# Designing a minibinder for muconolactone Delta-isomerase

A tyrosine on a loop is the landmark of this site on muconolactone Delta-isomerase from Actinomycetes. The site also takes in a strand, another loop and a helix rich in charged side chains. All structures and binding effects described here are computed, not measured.

Target sequence: MLFIARMTVEFSESLSPEEIREYQQREKAYSAALQEKGIMKAIWRVAGQYSNYSIYNVRDHDHLHEIMTGFPMFQYMDIKIEPLSRHPNALHYYFQE

Starting design, a 75-residue minibinder: NNDEEREREERVALAASELGKALRRLDEAEARGAPPAEIRRLRNLIRQLIVVIKDEARDPRDREAAERIWRRLFG

In silico complex, binder last:
């Protein structure tokens, strides 16, 4: 099942640079693991914002919930999710499921 | 290896370019009295870009420049 997420990160102003660095390292590792597993299919920076669009191929809604809540930065995230289906105008299938 | 080093250098260069743009946007937003939410979003973006540079830049001058900006805005 395919989903697109828009994730916006806003850290508490009380976080030190060292705390932010730790979150960024853990988030990078989590993201890399999802990409290696074929769960995160794509990720883009929203230009000029601490936000991303990312695409997920998950088994079901419980798996999607587990993936979303597992992000190290989850407590600082606003996540908006929409389900995706194939578009009839697609010339090629962009991802393997 | 060389590919990992090149990718790190590219991330640092991108972060530095985006930091410069974000600092200009913050100055302009403050000068026009922008809403507090816009100021917070710009400050939040700047904070994470500074941390990327401090963590990944090999040139100590780049890390020191990032630290000076942090102290000015958040210290």
């Amino acid at each position: 099942m395919l989903f697109i997420a828009r994730m916006t990160v806003e850290f508490s102003e009380s976080l030190s640079p060292e705390e932010i660095r730790e979150y960024q390292q853990r988030e990078k590792a989590y993201s890399a693991a999802l990409q290696e597993k074929g769960i995160m299919k794509a990720i883009w920076r929203v230009a000029g914002q601490y936000s991303n669009y990312s695409i997920y191929n998950v088994r079901d809604h419980d798996h999607l919930h587990e993936i979303m809540t597992g992000f190290p930065m989850f407590q600082y995230m606003d996540i908006k999710i929409e389900p995706l289906s194939r578009h009839p105008n697609a010339l090629h299938y962009y991802f393997q499921e | 290896n060389n590919d990992e080093e090149r990718e790190r250098e590219e991330r640092v260069a991108l972060a530095a370019s985006e930091l410069g743009k974000a600092l200009r946007r913050l100055d302009e937003a403050e000068a026009r009295g922008a809403p507090p939410a816009e100021i917070r979003r710009l400050r939040n973006l700047i904070r994470q870009l500074i941390v990327v540079i401090k963590d990944e830049a090999r040139d100590p001058r780049d890390r020191e420049a990032a630290e000076r900006i942090w102290r000015r805005l958040f210290g």

The binder meets the target mainly through its second helix, which runs past the target's Glu10, Glu13, Tyr50 and the helical stretch from Pro17 to Lys28. Each trial makes one substitution in the working design, the best so far, and is compared with it.

## Trial 1: L45V

The binder's Leu45, in the second helix, rests against the target's Tyr50. What happens with a smaller valine?

Prediction: Binding is essentially unchanged, and Leu45 stays. Valine still reaches the tyrosine. The binder's Gln48 and Asp55 gain contacts while its Asn44 loses a hydrogen bond to the target's Val9, with no evident net benefit.

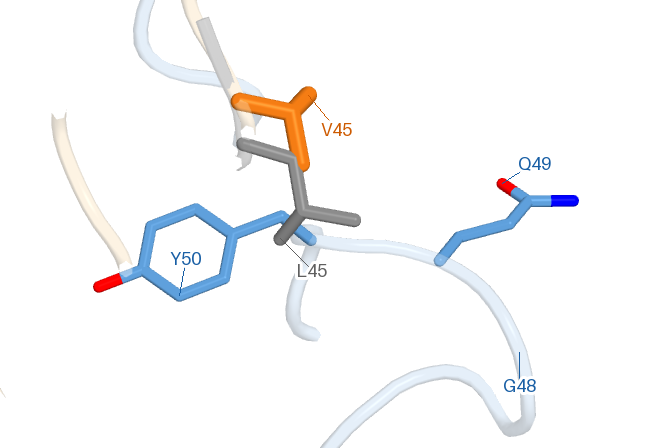
L45V beside the target's Gly48, Gln49 and Tyr50, with the old side chain gray, the new one orange and target residues blue. Throughout, dashed lines are the polar contacts of just the one model drawn; some don't hold up in repeat predictions, and the text doesn't count them.

## Trial 2: V51A

Further along that helix, the binder's Val51 sits against the target's Pro17, Ile20, Arg21 and Gln24. What does trimming it to alanine do?

Prediction: The modelled interaction holds level, so Val51 remains. Alanine touches only Pro17 and Ile20. New salt bridges, from the binder's Lys54 to the target's Glu18 and from its Glu56 to Arg21, may offset the lost packing.

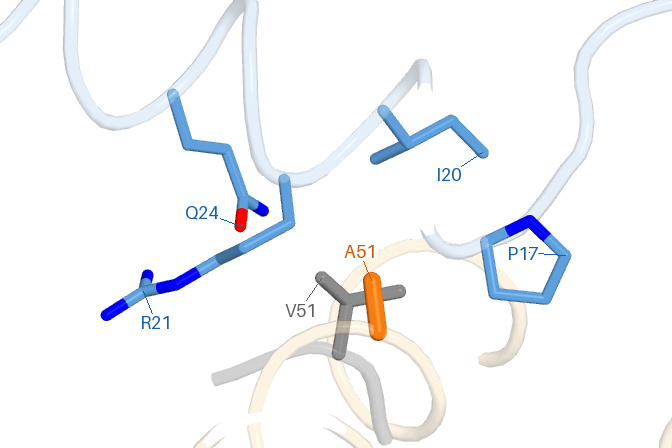
V51A with the target's Pro17, Ile20, Arg21 and Gln24.

## Trial 3: N44G

The binder's Asn44, also in the second helix, hydrogen-bonds to the target's backbone at Val9 and Phe11 and lies against Glu10. How does glycine compare?

Prediction: N44G is predicted to weaken binding and is dropped. The variant cannot be placed reliably on the target. Glycine has no side chain to make those bonds, and it may also loosen the helix.

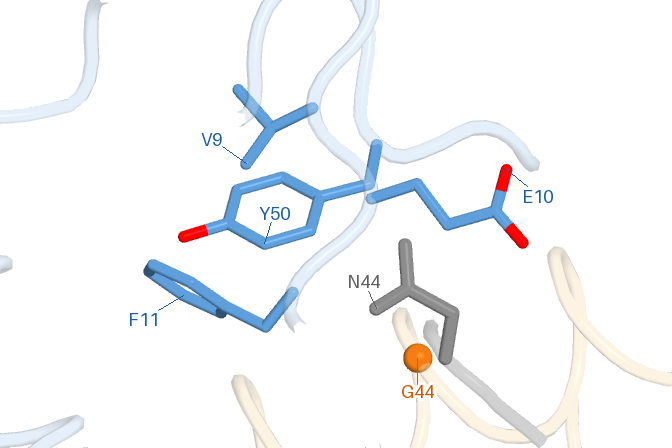
N44G near the target's Val9, Glu10, Phe11 and Tyr50.

## Trial 4: R40P

One turn earlier, the binder's Arg40 forms a salt bridge with the target's Glu10. What follows if it becomes proline?

Prediction: Binding is reduced in the model, which finds no dependable arrangement for the complex. Losing the positive charge is a likely cause, and proline may strain the helix too. Arg40 is kept.

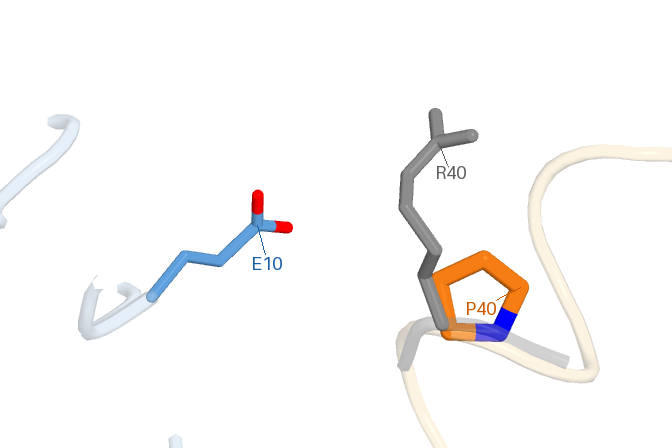
R40P and the target's Glu10.

## Trial 5: L45H

The binder's Leu45 offers a nonpolar surface to the target's Tyr50. How does histidine, with its polar ring, fare there?

Prediction: Binding comes out about the same, and the working design stands. The variant's position on the target is uncertain, however, so this is no evidence that the rings stack.

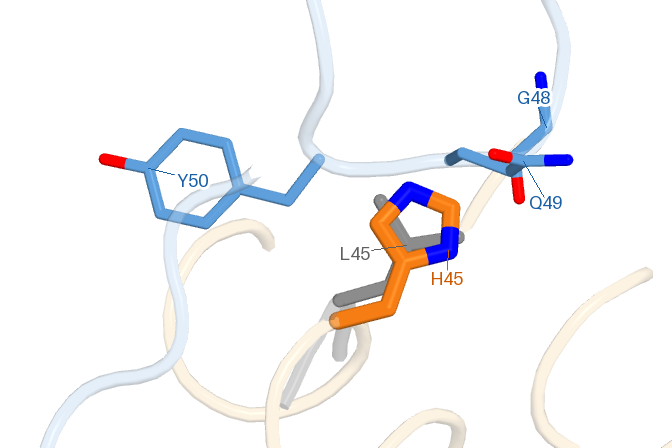
L45H alongside the target's Gly48, Gln49 and Tyr50.

## Trial 6: L45M

Methionine is nonpolar like leucine, but longer and more flexible. What does it do in place of the binder's Leu45, against the target's Tyr50?

Prediction: The modelled interaction is much as before, and Leu45 is retained. Methionine keeps the tyrosine contact. The binder's Leu49 now meets Tyr50 and its Gln48 meets Phe11, while Asn44 lets go of the target's Val9. This patch seems to tolerate several shapes.

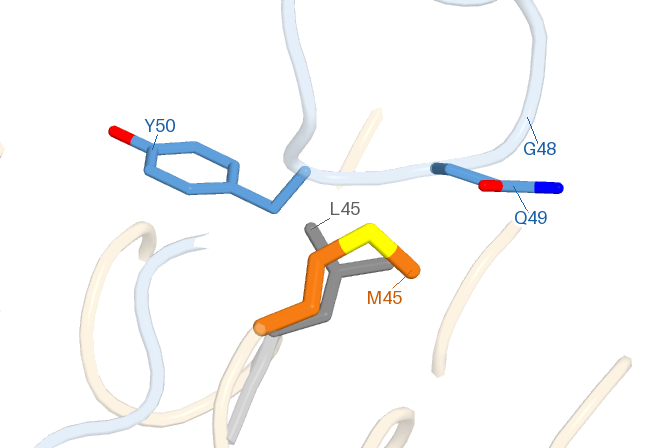
L45M next to the target's Gly48, Gln49 and Tyr50.

## Trial 7: R43K

The binder's Arg43, in the second helix, pairs with Glu13 on a target loop. Does it matter if lysine supplies the charge?

Prediction: The modelled interaction gets weaker, so Arg43 stays. No trustworthy complex emerges. Charge alone appears insufficient, perhaps because arginine reaches further and can hydrogen-bond to a carboxylate over a broader face.

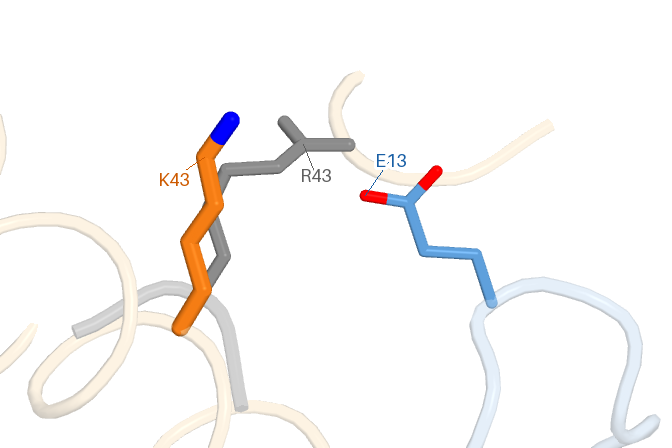
R43K and the target's Glu13.

## Trial 8: K54R

Late in the second helix, the binder's Lys54 only grazes the target's Pro17. What does arginine do here?

Prediction: K54R leaves predicted binding about where it was and is not adopted. Arginine forms a salt bridge with the target's Glu18. Such a pair may add little at the edge of an interface, where water competes for both charges.

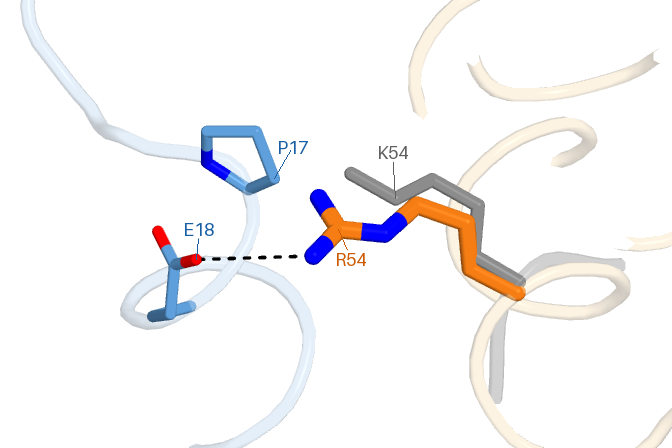
K54R with the target's Pro17 and Glu18.

## Trial 9: R11L

In the first helix, the binder's Arg11 lies near the target's Lys28, which is also positive. What is the effect of an uncharged leucine?

Prediction: R11L is predicted to weaken binding, and Arg11 remains. The variant has no well-defined place on the target. The contacts do not explain this, since removing a like charge should ease repulsion.

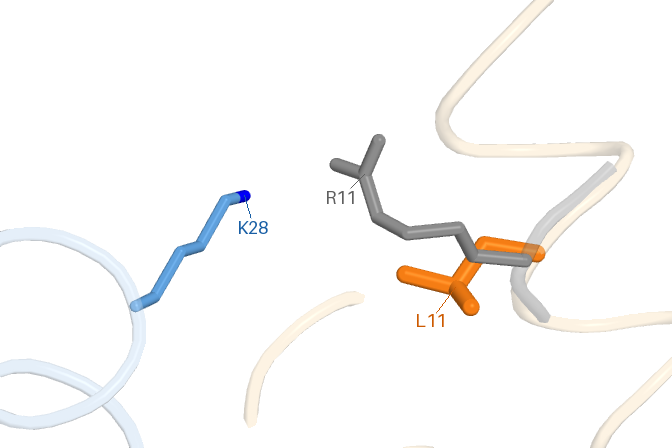
R11L, overlaid on the working design, near the target's Lys28.

## Trial 10: R47M

Midway along the second helix, the binder's Arg47 hydrogen-bonds to the target's backbone at Ser12 and Leu15 and leans on Glu13. How does methionine compare?

Prediction: Binding is improved in the model, and R47M enters the working design. Methionine gives up the hydrogen bonds but lies against Glu13 and Ile20. The binder's Asn44 and Gln48 settle onto the target's Phe11, and its Phe74 reaches Glu13, although the Asn44 bond to Val9 and the Val51 contact with Gln24 disappear. Covering nonpolar surface probably outweighs these losses.

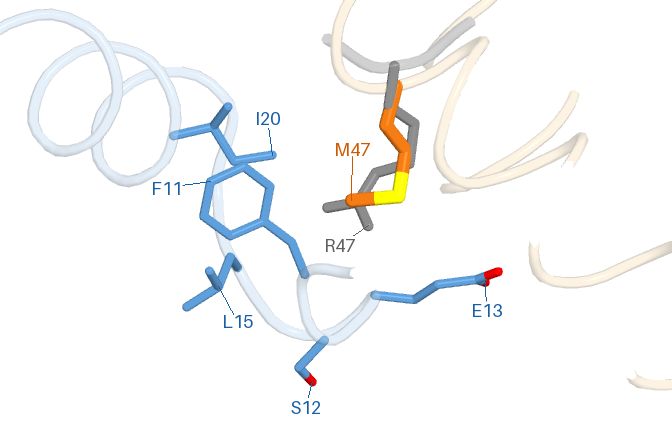
R47M among the target's Phe11, Ser12, Glu13, Leu15 and Ile20.

## Trial 11: N44E

The binder's Asn44 now rests on the target's Glu10 and Phe11 and bonds to the Phe11 backbone. What happens with glutamate?

Prediction: The modelled interaction gets much weaker, and the substitution is discarded. The complex cannot be modelled with confidence. Glutamate cannot donate a side-chain hydrogen bond, and it probably brings negative charge close to Glu10.

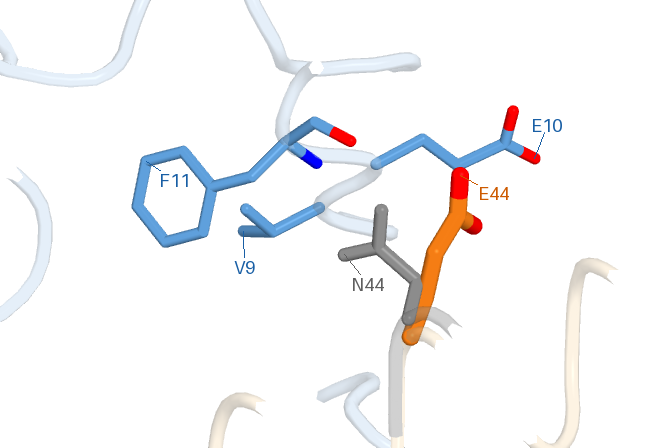
N44E with the target's Val9, Glu10 and Phe11.

## Trial 12: N44D

Aspartate has almost the same shape as asparagine. How does it fare replacing the binder's Asn44, against the target's Glu10 and Phe11?

Prediction: Binding is sharply reduced in the model, with no reliable placement, so Asn44 stays. Since size hardly changes, the result points to the lost amide, the added charge or both.

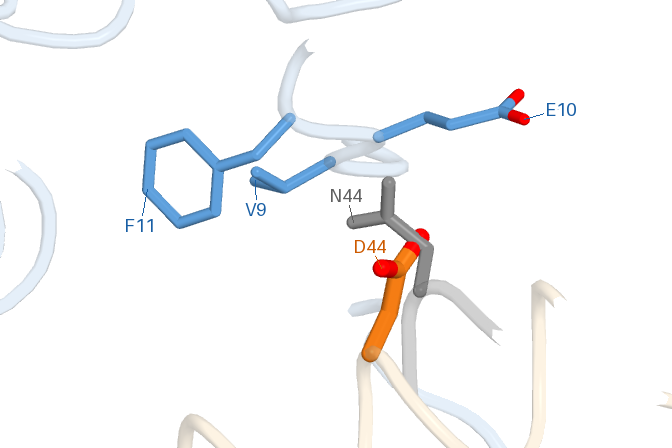
N44D beside the target's Val9, Glu10 and Phe11.

## Trial 13: Q48P

The binder's Gln48, in the middle of the second helix, bonds to the target's Val9 backbone and touches Phe11 and Tyr50. What does proline do here?

Prediction: Binding is roughly unchanged, and Gln48 is kept. Proline touches Tyr50, and its backbone bonds to the target's Gln24. The binder's Asn44 trades Phe11 packing for a bond to Val9, while its Leu45 gains the target's Gly48 and Gln49. These shifts may compensate for the missing amide.

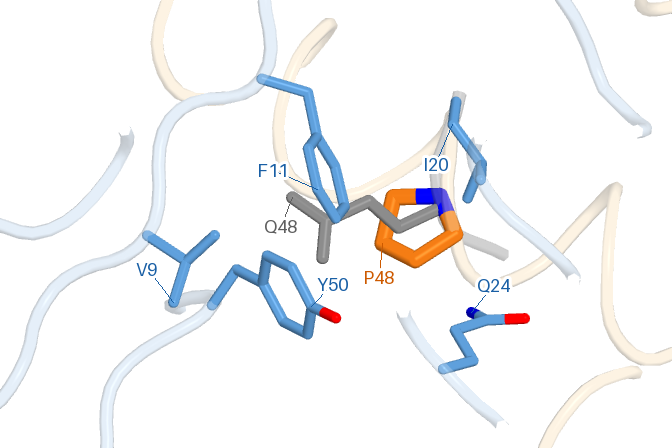
Q48P among the target's Val9, Phe11, Ile20, Gln24 and Tyr50.

## Trial 14: R40T

The binder's Arg40 still pairs with the target's Glu10. How does a short, polar threonine compare?

Prediction: R40T is predicted to weaken binding greatly and is set aside. The model gives no dependable complex. Threonine is uncharged and cannot form the salt bridge, which suggests that proline's earlier effect was not just helix strain.

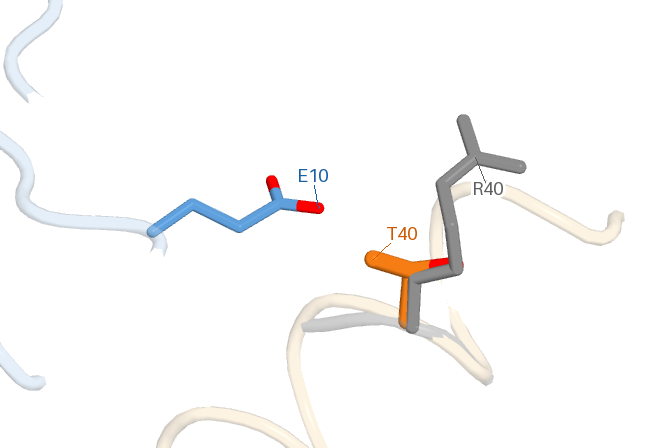
R40T, overlaid on the working design, with the target's Glu10.

## Trial 15: V51A

With Met47 in place, the binder's Val51 touches the target's Pro17, Ile20 and Arg21. What does alanine do in this setting?

Prediction: The modelled interaction gets stronger, and V51A is carried forward. This time alanine keeps all of valine's partners. The binder's Lys54 meets the target's Pro17 and pairs with Glu18, and its Asp55 bonds to Gln25. A smaller side chain may let the helices sit closer, a benefit not seen alongside Arg47.

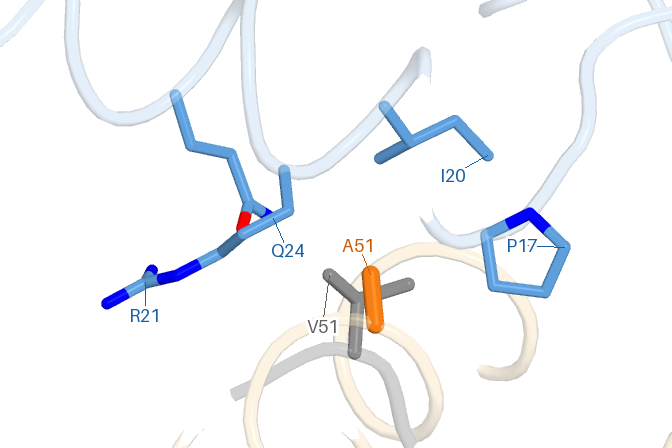
V51A facing the target's Pro17, Ile20, Arg21 and Gln24.

## Trial 16: L45V

The working design now carries Met47 and Ala51, and its Leu45 still rests on the target's Tyr50. What does valine do now?

Prediction: L45V is predicted to strengthen binding and joins the working design. Valine touches the same tyrosine and nothing else is gained, so the contacts do not account for the improvement. Its neutral showing in trial 1 suggests that the effect depends on the neighbouring residues.

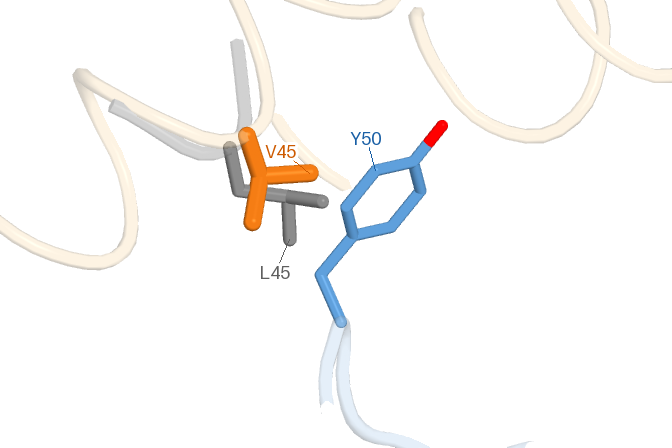
L45V and the target's Tyr50.

## Trial 17: R40E

The binder's Arg40 keeps its salt bridge to the target's Glu10. What follows when glutamate reverses the charge?

Prediction: The modelled interaction gets far weaker, and Arg40 is retained. The variant finds no convincing position. An attraction has probably become a repulsion, and every replacement tried here has lacked the positive charge.

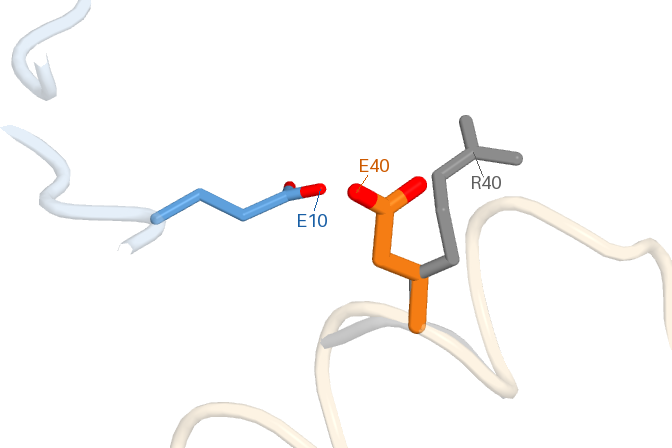
R40E, overlaid on the working design, near the target's Glu10.

## Trial 18: Q48Y

The binder's Gln48 now lies against the target's Phe11 and Tyr50, with its backbone bonded to Gln24. How does tyrosine fare beside these rings?

Prediction: Binding is reduced in the model, so Gln48 stays. Tyrosine keeps Tyr50 and Gln24, but it and the binder's Asn44 lose Phe11. Proline lost those contacts without penalty, so the likelier cause is bulk: the binder's Val45 shifts off the target's Tyr50 and onto Gln49.

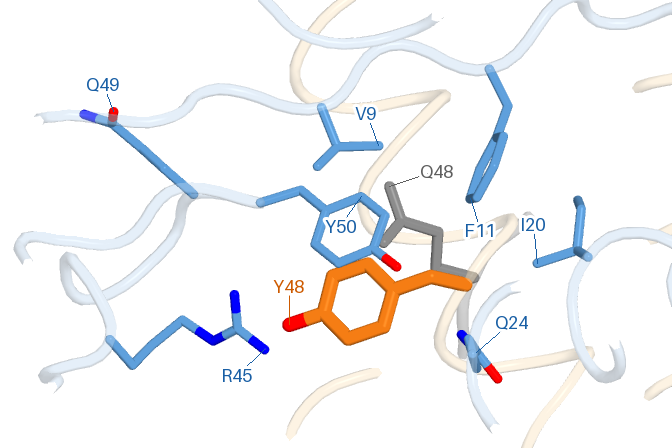
Q48Y with target residues including Val9, Phe11, Gln24, Gln49 and Tyr50.

## Trial 19: N44V

The binder's Asn44 continues to touch the target's Glu10 and Phe11 and to bond to the Phe11 backbone. What happens with nonpolar valine?

Prediction: N44V is predicted to weaken binding severely and is not kept. Its placement is unreliable. Valine adds no charge, so repulsion cannot explain all the losses here. What glycine, glutamate, aspartate and valine all lack is the amide.

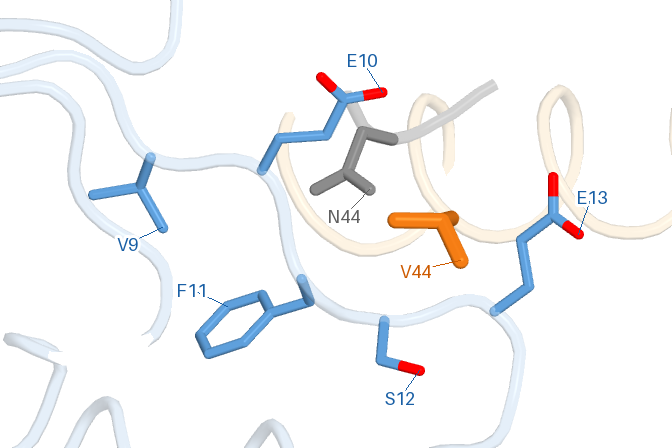
N44V along the target's Val9, Glu10, Phe11, Ser12 and Glu13.

## The final design

The best design carries L45V, R47M and V51A. Its predicted binding is far stronger than that of the starting design, and its interface is modelled with confidence.

Final sequence: NNDEEREREERVALAASELGKALRRLDEAEARGAPPAEIRRLRNVIMQLIAVIKDEARDPRDREAAERIWRRLFG

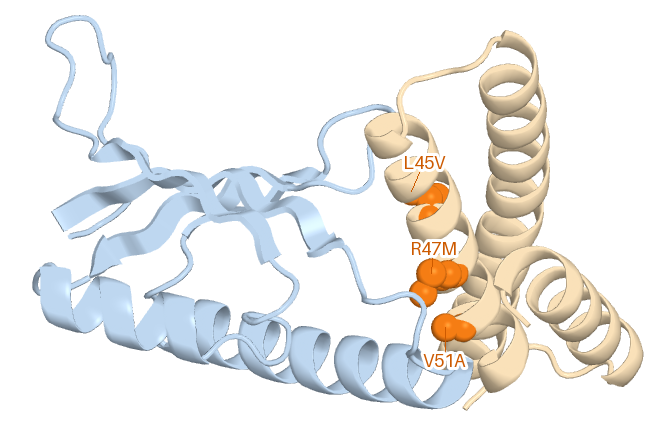
The whole final complex, with the target pale blue, the binder pale orange and the side chains that differ from the start as orange spheres.

## What this target wants from a binder

The predictions favor polar anchors early in the binder's second helix: Arg40 for the target's Glu10, Arg43 for Glu13, and the amide of Asn44 for the Phe11 backbone. They disfavor every replacement tried at these positions, even lysine at 43 and aspartate at 44.

Further along, they favor modest nonpolar side chains: Met47 against the target's Ile20 and Glu13, Ala51 against Pro17, Ile20 and Arg21, and Val45 against Tyr50. Ala51 shows a predicted benefit only after Met47 is present, and Val45 only after both, so a neutral substitution can be worth revisiting.

Around this core, the binder's Lys54 pairs with the target's Glu18, its Asp55 and Glu56 pair with Arg21, and its Trp70 and Phe74 add packing from the third helix, though no trial removes these contacts directly. The predictions argue against a bulky tyrosine at binder position 48, and against leucine in place of Arg11, despite that arginine's positively charged neighbours on the target.